Engineer: The target is a restriction endonuclease type IV Mrr domain-containing protein from Clostridia: MGEVTRILAALKTVRPSPTCEEYDLHHLVAQALEKAGIPFTHEAHLEKGARIDFLAGTIGIEVKKRAARATIMKQIGRYLDSASVSCLIVATRHGVDLPAKLHGKPVYTVCLSRNWGIAI

The starting antibody Fv is: VH: EVQLVESGGGLVQPGGSLRLSCVASGFTFSDYGFNWVRQAPGKGLEWLSYIDDDSRDIYYADSVKGRFTISRDNAKNSMYLQMNSLRAEDTAVYYCVRDLPLETELTEEDTEDSWGQGTLVTVSS VL: DIVMTQSPLSLPVTPGEPASISCRSSQSFGPTLAKFIDWYLQKPGQSPQLLIYLLSKRASGVPDRFSGSGSGTDFTLKISRVEAEDVGVYYCMQAYDNPTFGQGTRLEIK

Computed backbone of the complex, before any changes:
């Protein structure tokens, strides 16, 4: 969908400082989505007590300072099992290597620190 | 150098409680998640629990879920394991382990040896 | 839970010769997911230490005689030339779901 492309473009404008904590990243992402005119729910509730950082329509967005090695696939699998989520964007400070599809739904990744290399 | 020091192990009766602590130094504690891993005498390794850098994502092995609680205090560079309803099968050396982040490019510091020395918990009548 | 099964469980090796440790998972991994395989060494009297992460990458300070590989359900740690300091118990681990370790392979000098 073109909406995923719009969200990815908005996320590429986020420029986190080296000292940003995860909650600071949430604010920067919210600001980027608002500036792009993308409606969203922050801390959206899903089935079985799951809560995803952002939900824009059916596009889930999870924002992490660092992705957990031990449990990341379980976490994102749980989000993708929700009927409310058609695909997932995982935005991390540093690059991660996740499968492009999980549980039959697309997974996208964004490396937020790489955004500093993009002209403003 | 990364250092992780566990404490709080000891002898406890079945049904009792114990709280383990792990104090970290030599790195930015708040940048990392942490695990508890145990090793029963003469046995292999068993992962128990994970907590991420801001305590938003917490996971437990089925063997300890509902009895053990992981927590952290970033201001004190410390992680904890509250163990309740202890059983003889919980007898083990308990290790504090700094999580290896899931990045495509890790620094040398990120991959440095990151296990504590362990603390022994003995659950015995 | 994903079960990791190591073989052999005991591995006597002559110094200077190669060694190979197999780890098999109860669940098949595609190429991207196979990257969630780590290897640890526990030397006698010590805590475990990371050797290999993300299937094939060496941790800090690990000599290049150690290599990891694999796909599907089958993963391998290779030591090109065993040295006396390599004695200990080797564990594979998957981090795709809640982490689980293999039962360990004891490497000994014969």
């Amino acid at each position: 969908m073109g909406e995923v492309t719009r969200i990815l473009a908005a996320l590429k404008t986020v420029r986190p400082s080296p000292t940003c904590e995860e909650y600071d990243l949430h604010h920067l992402v919210a600001q980027a989505l608002e500036k792009a005119g993308i409606p969203f729910t922050h801390e959206a509730h899903l089935e079985k007590g799951a809560r995803i950082d952002f939900l824009a329509g059916t596009i889930g967005i999870e924002v992490k300072k660092r992705a957990a090695r031990a449990t990341i696939m379980k976490q994102i699998g749980r989000y993708l099992d929700s009927a409310s989520v058609s695909c997932l964007i995982v935005a991390t400070r540093h690059g991660v290597d996740l499968p492009a599809k999980l549980h039959g739904k697309p997974v996208y990744t964004v490396c937020l620190s790489r955004n500093w290399g993009i002209a403003i | 150098e990364v250092q992780l020091v566990e404490s709080g192990g000891g002898l406890v009766q079945p049904g009792g409680s114990l709280r383990l602590s792990c104090v970290a130094s030599g790195f930015t504690f708040s940048d990392y998640g942490f695990n508890w891993v145990r090793q029963a005498p003469g046995k292999g390794l068993e992962w128990l629990s994970y907590i991420d850098d801001d305590s938003r994502d917490i996971y437990y092995a089925d063997s300890v879920k509902g009895r053990f609680t992981i927590s952290r205090d970033n201001a004190k560079n410390s992680m904890y394991l509250q163990m309740n309803s202890l059983r003889a099968e919980d007898t083990a050396v308990y290790y504090c382990v700094r999580d290896l982040p899931l990045e495509t490019e890790l620094t040398e510091e990120d991959t440095e040896d990151s296990w504590g020395q362990g603390t022994l918990v003995t659950v015995s009548s | 839970d994903i079960v990791m099964t190591q073989s052999p469980l005991s591995l006597p090796v002559t110094p200077g010769e190669p060694a190979s440790i197999s780890c098999r998972s109860s669940q098949s991994f595609g190429p991207t997911l196979a990257k969630f395989i780590d290897w640890y060494l526990q030397k006698p009297g010590q805590s475990p230490q990371l050797l290999i992460y993300l299937l094939s990458k060496r941790a800090s300070g690990v000599p290049d005689r150690f290599s990891g590989s694999g796909s599907g359900t089958d993963f391998t740690l290779k030591i090109s030339r065993v040295e006396a300091e390599d004695v200990g118990v080797y564990y594979c681990m998957q981090a795709y779901d809640n982490p689980t370790f293999g039962q360990g392979t004891r490497l000994e000098i014969k």

Analyst: Every structure here is a model, and every binding outcome is a prediction drawn from those models, not a measurement.

Engineer: Numbering each chain sequentially, what does heavy-chain R56K+L106G with light-chain N98Y do?

Analyst: It is inferior to the starting design by the score. Originally, heavy-chain R56 in CDR-H2 forms salt bridges with target E22, E43 and D53, heavy-chain L106 grazes target R66, and light-chain N98 hydrogen-bonds to target K74. Lysine may bridge those acids less well than arginine's broad tip, but the variant cannot be placed reliably, so its contacts are unknown.

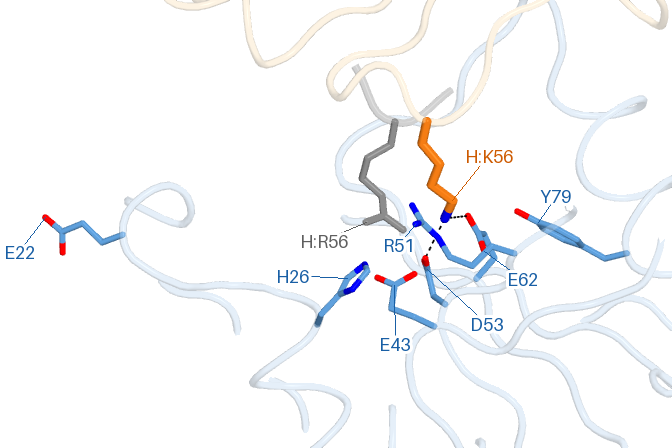
Heavy-chain R56K near target E22, E43, R51 and D53, with the old side chain gray, the new one orange and target residues blue. These views use one predicted model apiece and draw its polar contacts as dashes; some don't hold up in repeat predictions, and the text doesn't count them.

Engineer: What about heavy-chain D99Y with light-chain T32G+F36S?

Analyst: By the score, this is inferior to the start. Heavy-chain D99 in CDR-H3 hydrogen-bonds to the backbone of target R69. In CDR-L1, light-chain T32 rests against target D97, L98 and P99, and light-chain F36 against target I72 and M73. The new arrangement is uncertain, though glycine and serine probably leave that largely nonpolar surface less covered.

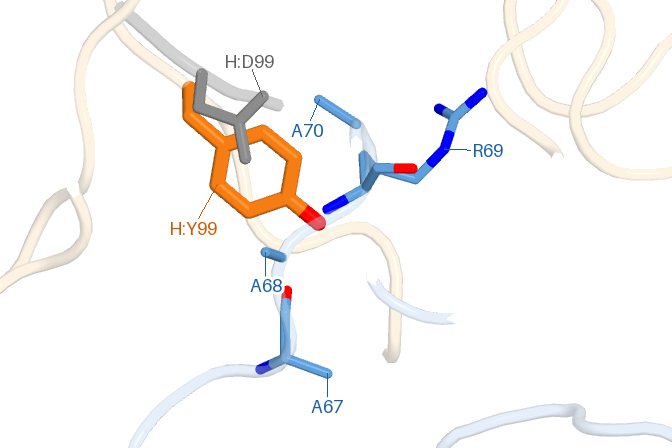
Heavy-chain D99Y, laid onto the earlier design's pose, beside target A67 through A70.

Engineer: And heavy-chain E103P with light-chain D97T?

Analyst: The starting design remains superior by the score. Its heavy-chain E103, in CDR-H3, pairs with target R66 and lies against target H94, while light-chain D97 only brushes target A70 and K74. No dependable pose emerges, but removing acids near basic target residues is a plausible cost.

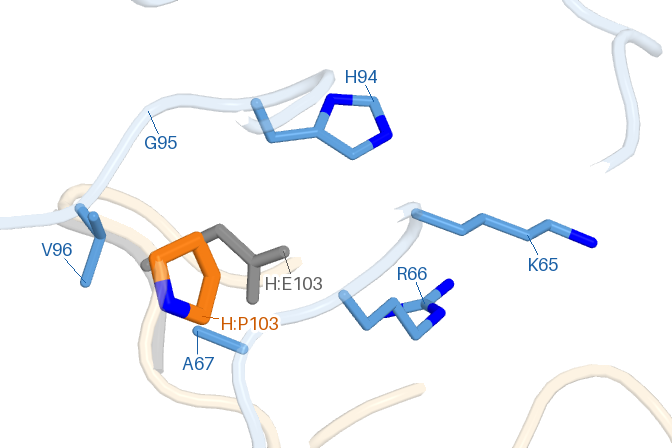
Heavy-chain E103P near target R66, A67 and H94.

Engineer: How does heavy-chain E103L fare with light-chain P99V?

Analyst: It too is inferior to the start by the score. Leucine cannot reproduce the salt bridge to target R66, and valine replaces a CDR-L3 proline that sits against target A70. With the new contacts unresolved, either mutation could be responsible.

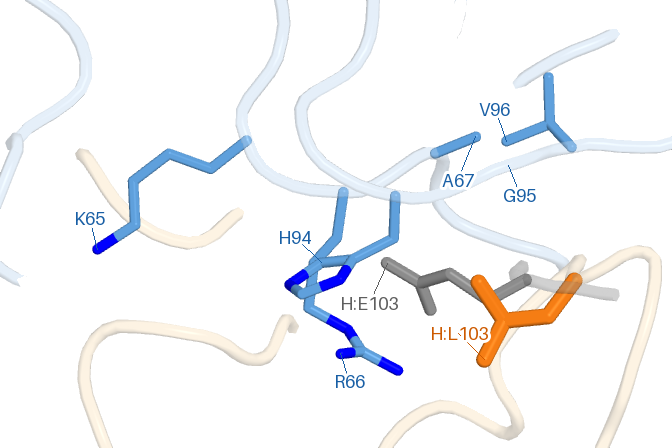
Heavy-chain E103L beside target R66, H94 and G95.

Engineer: Suppose the mutations are heavy-chain P101Y and light-chain A95Y.

Analyst: The score rates that inferior to the start. Heavy-chain P101 leans on target R66, and light-chain A95 just reaches target R69 and A70. Tyrosines may be too bulky for these CDR3 positions, although the model is too uncertain to show a clash.

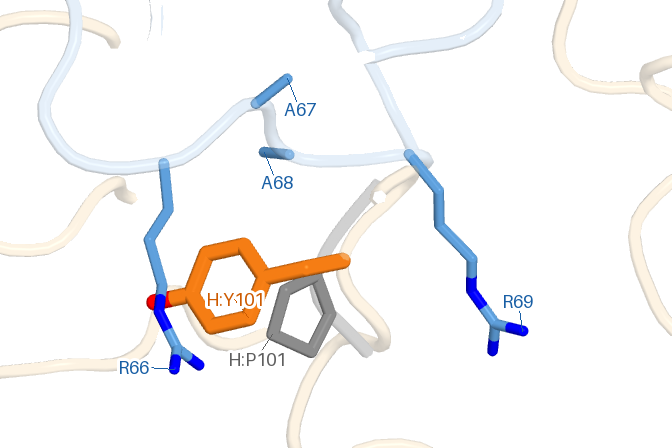
Heavy-chain P101Y alongside target R66 through R69.

Engineer: What happens with heavy-chain L102P+E103Q?

Analyst: This design is inferior by the score, so the start stays. Heavy-chain L102 touches target A67, R69 and I72, and its backbone hydrogen-bonds to that of A67. Proline lacks an amide hydrogen and restricts the backbone, which could disturb that pairing, while glutamine removes the charge facing target R66. Both are inferences without a trustworthy pose.

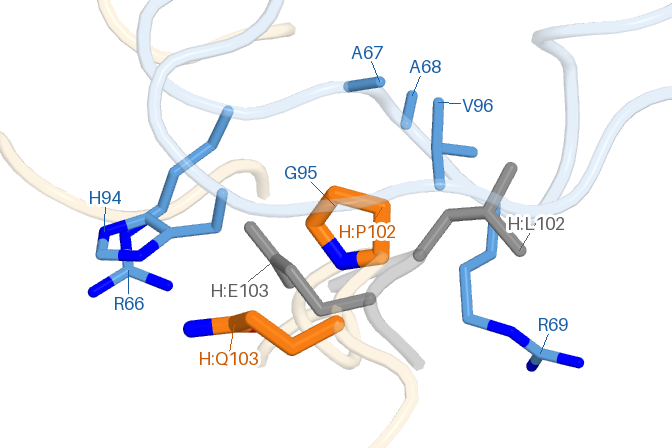
Heavy-chain L102P+E103Q near target R66, A67, R69 and H94.

Engineer: And heavy-chain L100P with light-chain T32I+A95S?

Analyst: It is about level with the start by the score and is not kept. Beforehand, heavy-chain L100 lies against target R69, light-chain T32 covers target D97 through P99, and light-chain A95 skims target R69 and A70. The variant's placement is unclear, so contacts do not explain the tie.

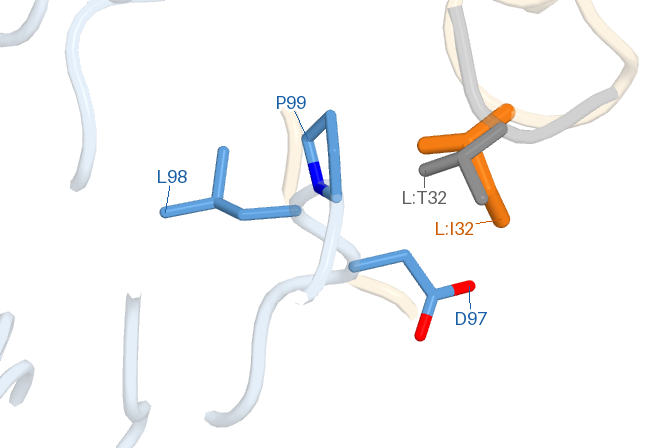
Light-chain T32I facing target D97, L98 and P99.

Engineer: What does heavy-chain E103T+T104Y give?

Analyst: A design inferior to the start by the score. Heavy-chain T104 makes a backbone hydrogen bond with target G95 and nestles against target V96 and D97. Tyrosine might crowd that spot, and the acid facing target R66 is again gone, but there is no reliable geometry to check either idea.

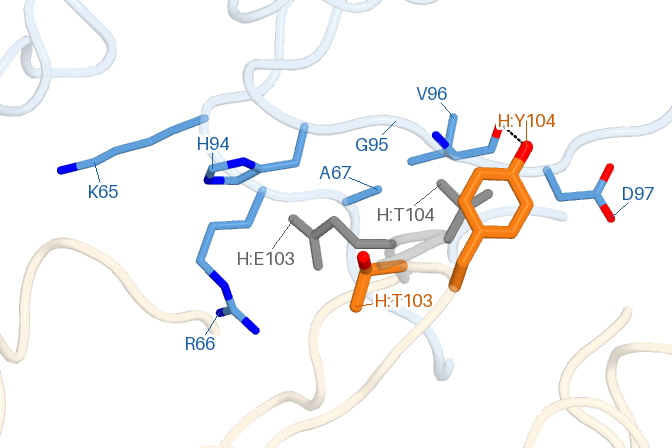
Heavy-chain E103T+T104Y near target R66 and H94 through D97.

Engineer: How about heavy-chain L102F+T104S?

Analyst: It is far superior by the score and becomes the best design so far. Both positions keep their backbone hydrogen bonds, to target A67 and G95 respectively. Where leucine packs against target A67, R69 and I72, phenylalanine meets R69 and V96, and serine gives up threonine's packing on target V96 and D97. Nearby, heavy-chain E103 gains a hydrogen bond to the backbone of target A67. Heavy-chain D53 and D54 no longer sit near the like-charged target E22, though heavy-chain R56 loses its bridge to target E43. A flat ring with a smaller residue nearby may seat CDR-H3 better, but neither mutation can be credited alone.

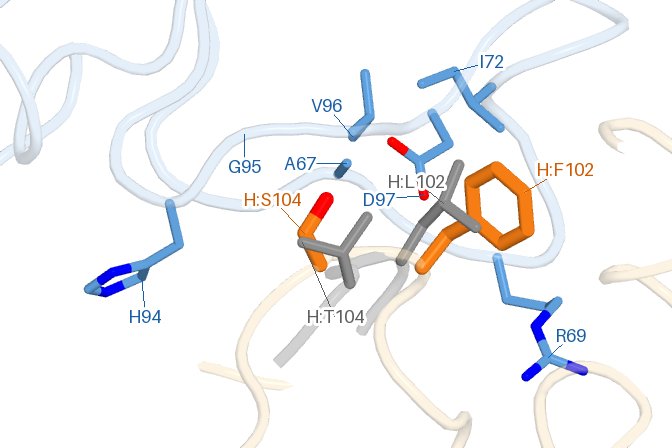
Heavy-chain L102F+T104S among target A67, R69, I72, G95 and V96.

Engineer: Building on that, what does heavy-chain D57H do?

Analyst: By the score, it is inferior to the best design so far. In CDR-H2, the aspartate touches target T71, hydrogen-bonds to target Q75 and forms a salt bridge with target R78. Histidine retains only Q75 as a partner, and heavy-chain E103 loses its hydrogen bond to target A67. A small acid seems to suit this face of the target's helix.

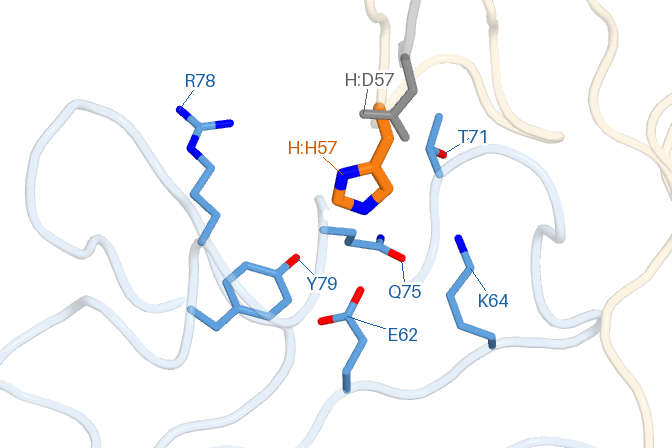
Heavy-chain D57H near target T71, Q75 and R78.

Engineer: And heavy-chain D110K with light-chain D38Y?

Analyst: That pair is far inferior by the score and is dropped. Heavy-chain D110 forms a salt bridge with target R66, as light-chain D38 does with target R69. The variant has no well-defined pose, but reversing one charge and replacing the other with a bulky ring probably spoils the match to these arginines.

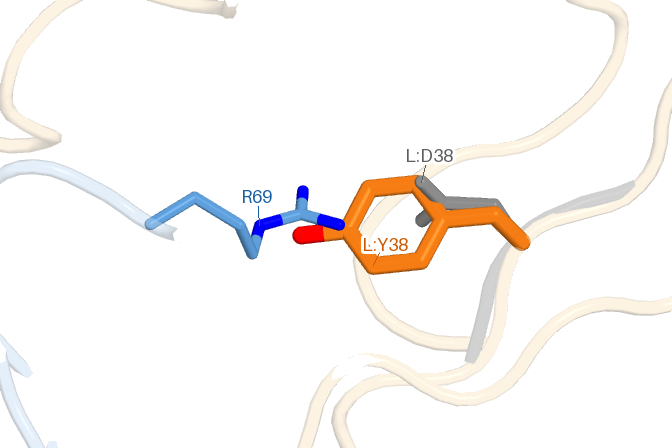
Light-chain D38Y, laid onto the earlier design's pose, beside target R69.

Engineer: What comes of heavy-chain D99E with light-chain T32V+A95S?

Analyst: The result is superior by the score, and all three mutations carry forward. Heavy-chain E99 keeps the hydrogen bond to the backbone of target R69, adds one to that of target A70, and packs against target A68 and R69. Light-chain S95 hydrogen-bonds to target R69 where alanine only packs, and light-chain V32 keeps threonine's contacts with target D97 through P99. The backbone of heavy-chain L100 also bonds to target R69, while heavy-chain P101 eases off target R66. The richer network around target R69 may explain the gain, though no mutation is isolated.

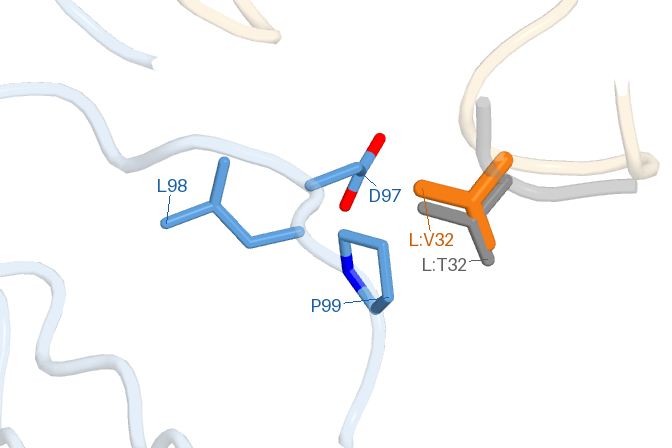
Light-chain T32V facing target D97, L98 and P99.

Engineer: How does heavy-chain L100M with light-chain K35R compare?

Analyst: The score is essentially unchanged, so the best design so far stands. Methionine keeps the backbone hydrogen bond to target R69 but loses leucine's packing there, and arginine in CDR-L1 preserves lysine's salt bridge to target D97. Heavy-chain E103 gains a bridge to target R66 while heavy-chain F102 loses packing on target A67, so gains and losses may cancel.

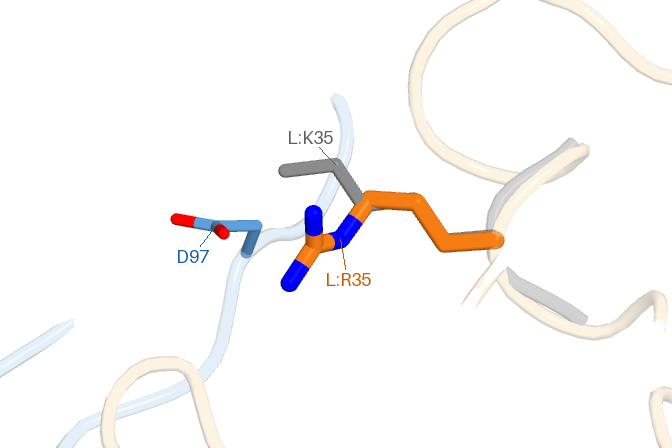
Light-chain K35R beside target D97.

Engineer: What about heavy-chain P101I with light-chain D38E?

Analyst: Against the best design so far, it is far inferior by the score. Heavy-chain P101 has only glancing contact with target R66, A67 and R69, but its ring may shape CDR-H3. Glutamate keeps the charge of light-chain D38, yet may be too long for the bridge to target R69. The modeled placement is too doubtful to tell these apart.

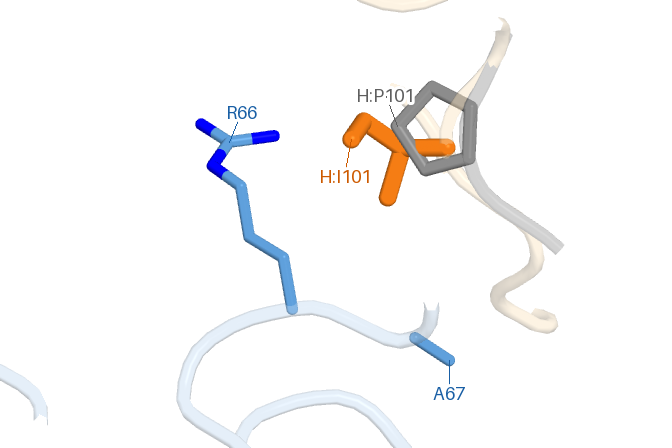
Heavy-chain P101I near target R66 and A67.

Engineer: And heavy-chain D57Q alone?

Analyst: It proves inferior by the score and is not kept. Glutamine still touches target T71 but loses aspartate's hydrogen bond to target Q75, and heavy-chain F102 loses packing on target A67. Histidine keeps that hydrogen bond and also falls short, so the shared cost is more likely lost charge or added size.

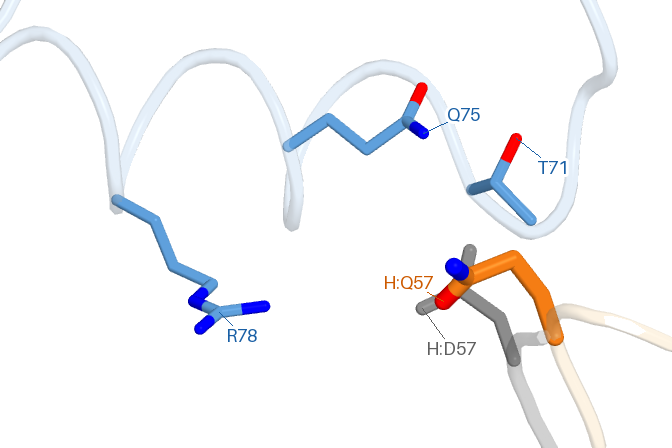
Heavy-chain D57Q near target T71, Q75 and R78.

Engineer: What is the effect of light-chain Y53R?

Analyst: By the score, it is far inferior to the best design so far. This framework tyrosine only grazes target R69, and the variant cannot be positioned with confidence, so contacts alone do not explain so large a drop. An added positive charge might repel that arginine or disturb the binder residues around it.

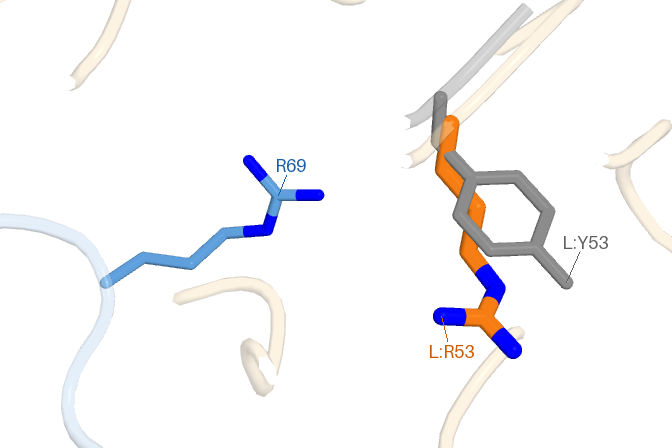
Light-chain Y53R beside target R69.

Engineer: What does heavy-chain E103D do?

Analyst: It is superior by the score and is kept. Like glutamate, aspartate packs against target R66, A67 and H94 and hydrogen-bonds to the backbone of A67. The difference appears next door, where heavy-chain S104 gains packing on target G95 and hydrogen bonds to the backbone of target V96 and D97. The shorter acid apparently lets the loop settle closer.

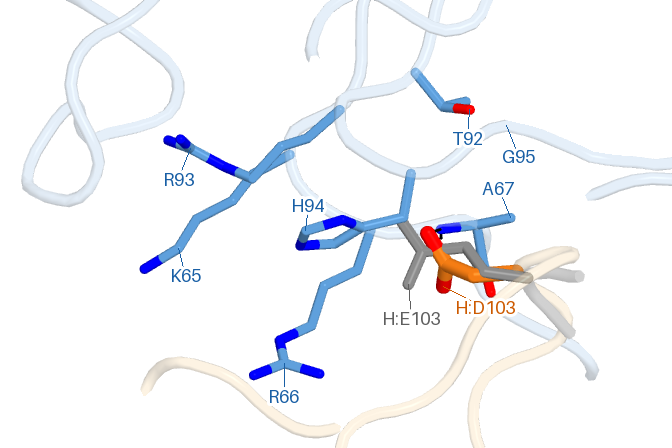
Heavy-chain E103D among target R66, A67, H94 and G95.

Engineer: Which design is best overall?

Analyst: The one with heavy-chain D99E+L102F+E103D+T104S and light-chain T32V+A95S. It is far superior to the start by the score, and its interface is predicted with confidence.

Its sequence is: VH: EVQLVESGGGLVQPGGSLRLSCVASGFTFSDYGFNWVRQAPGKGLEWLSYIDDDSRDIYYADSVKGRFTISRDNAKNSMYLQMNSLRAEDTAVYYCVRELPFDSELTEEDTEDSWGQGTLVTVSS VL: DIVMTQSPLSLPVTPGEPASISCRSSQSFGPVLAKFIDWYLQKPGQSPQLLIYLLSKRASGVPDRFSGSGSGTDFTLKISRVEAEDVGVYYCMQSYDNPTFGQGTRLEIK

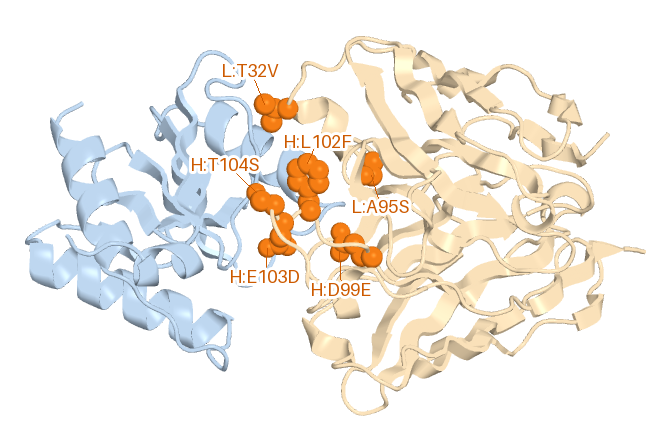
The whole final complex, with the target pale blue, the binder pale orange and side chains that differ from the start as orange spheres.

Engineer: What does this target want from a binder?

Analyst: The predictions favor surrounding target R69 with an aspartate at light-chain 38, a small hydroxyl at light-chain 95, a glutamate reaching its backbone from heavy-chain 99, and an aromatic ring at heavy-chain 102. Further along CDR-H3, they favor a short acid at heavy-chain 103 and a small polar residue at 104, both bonding to the target's backbone. Of the gains, only heavy-chain E103D is isolated.

Around that core, the favored design matches charges: heavy-chain D57 with target R78, heavy-chain D110 with target R66, and light-chain K35 with target D97. Nonpolar light-chain V32, L33 and F36 cover target I72, M73, L98 and P99.

The predictions disfavor replacing heavy-chain D57 with a larger neutral residue or putting arginine at light-chain 53. Less certainly, because those mutations come in combinations, they disfavor removing the acids at heavy-chain 99, 103 and 110, enlarging light-chain D38, swapping heavy-chain P101 for a bulky residue, and shrinking the CDR-L1 side chains that cover the nonpolar patch.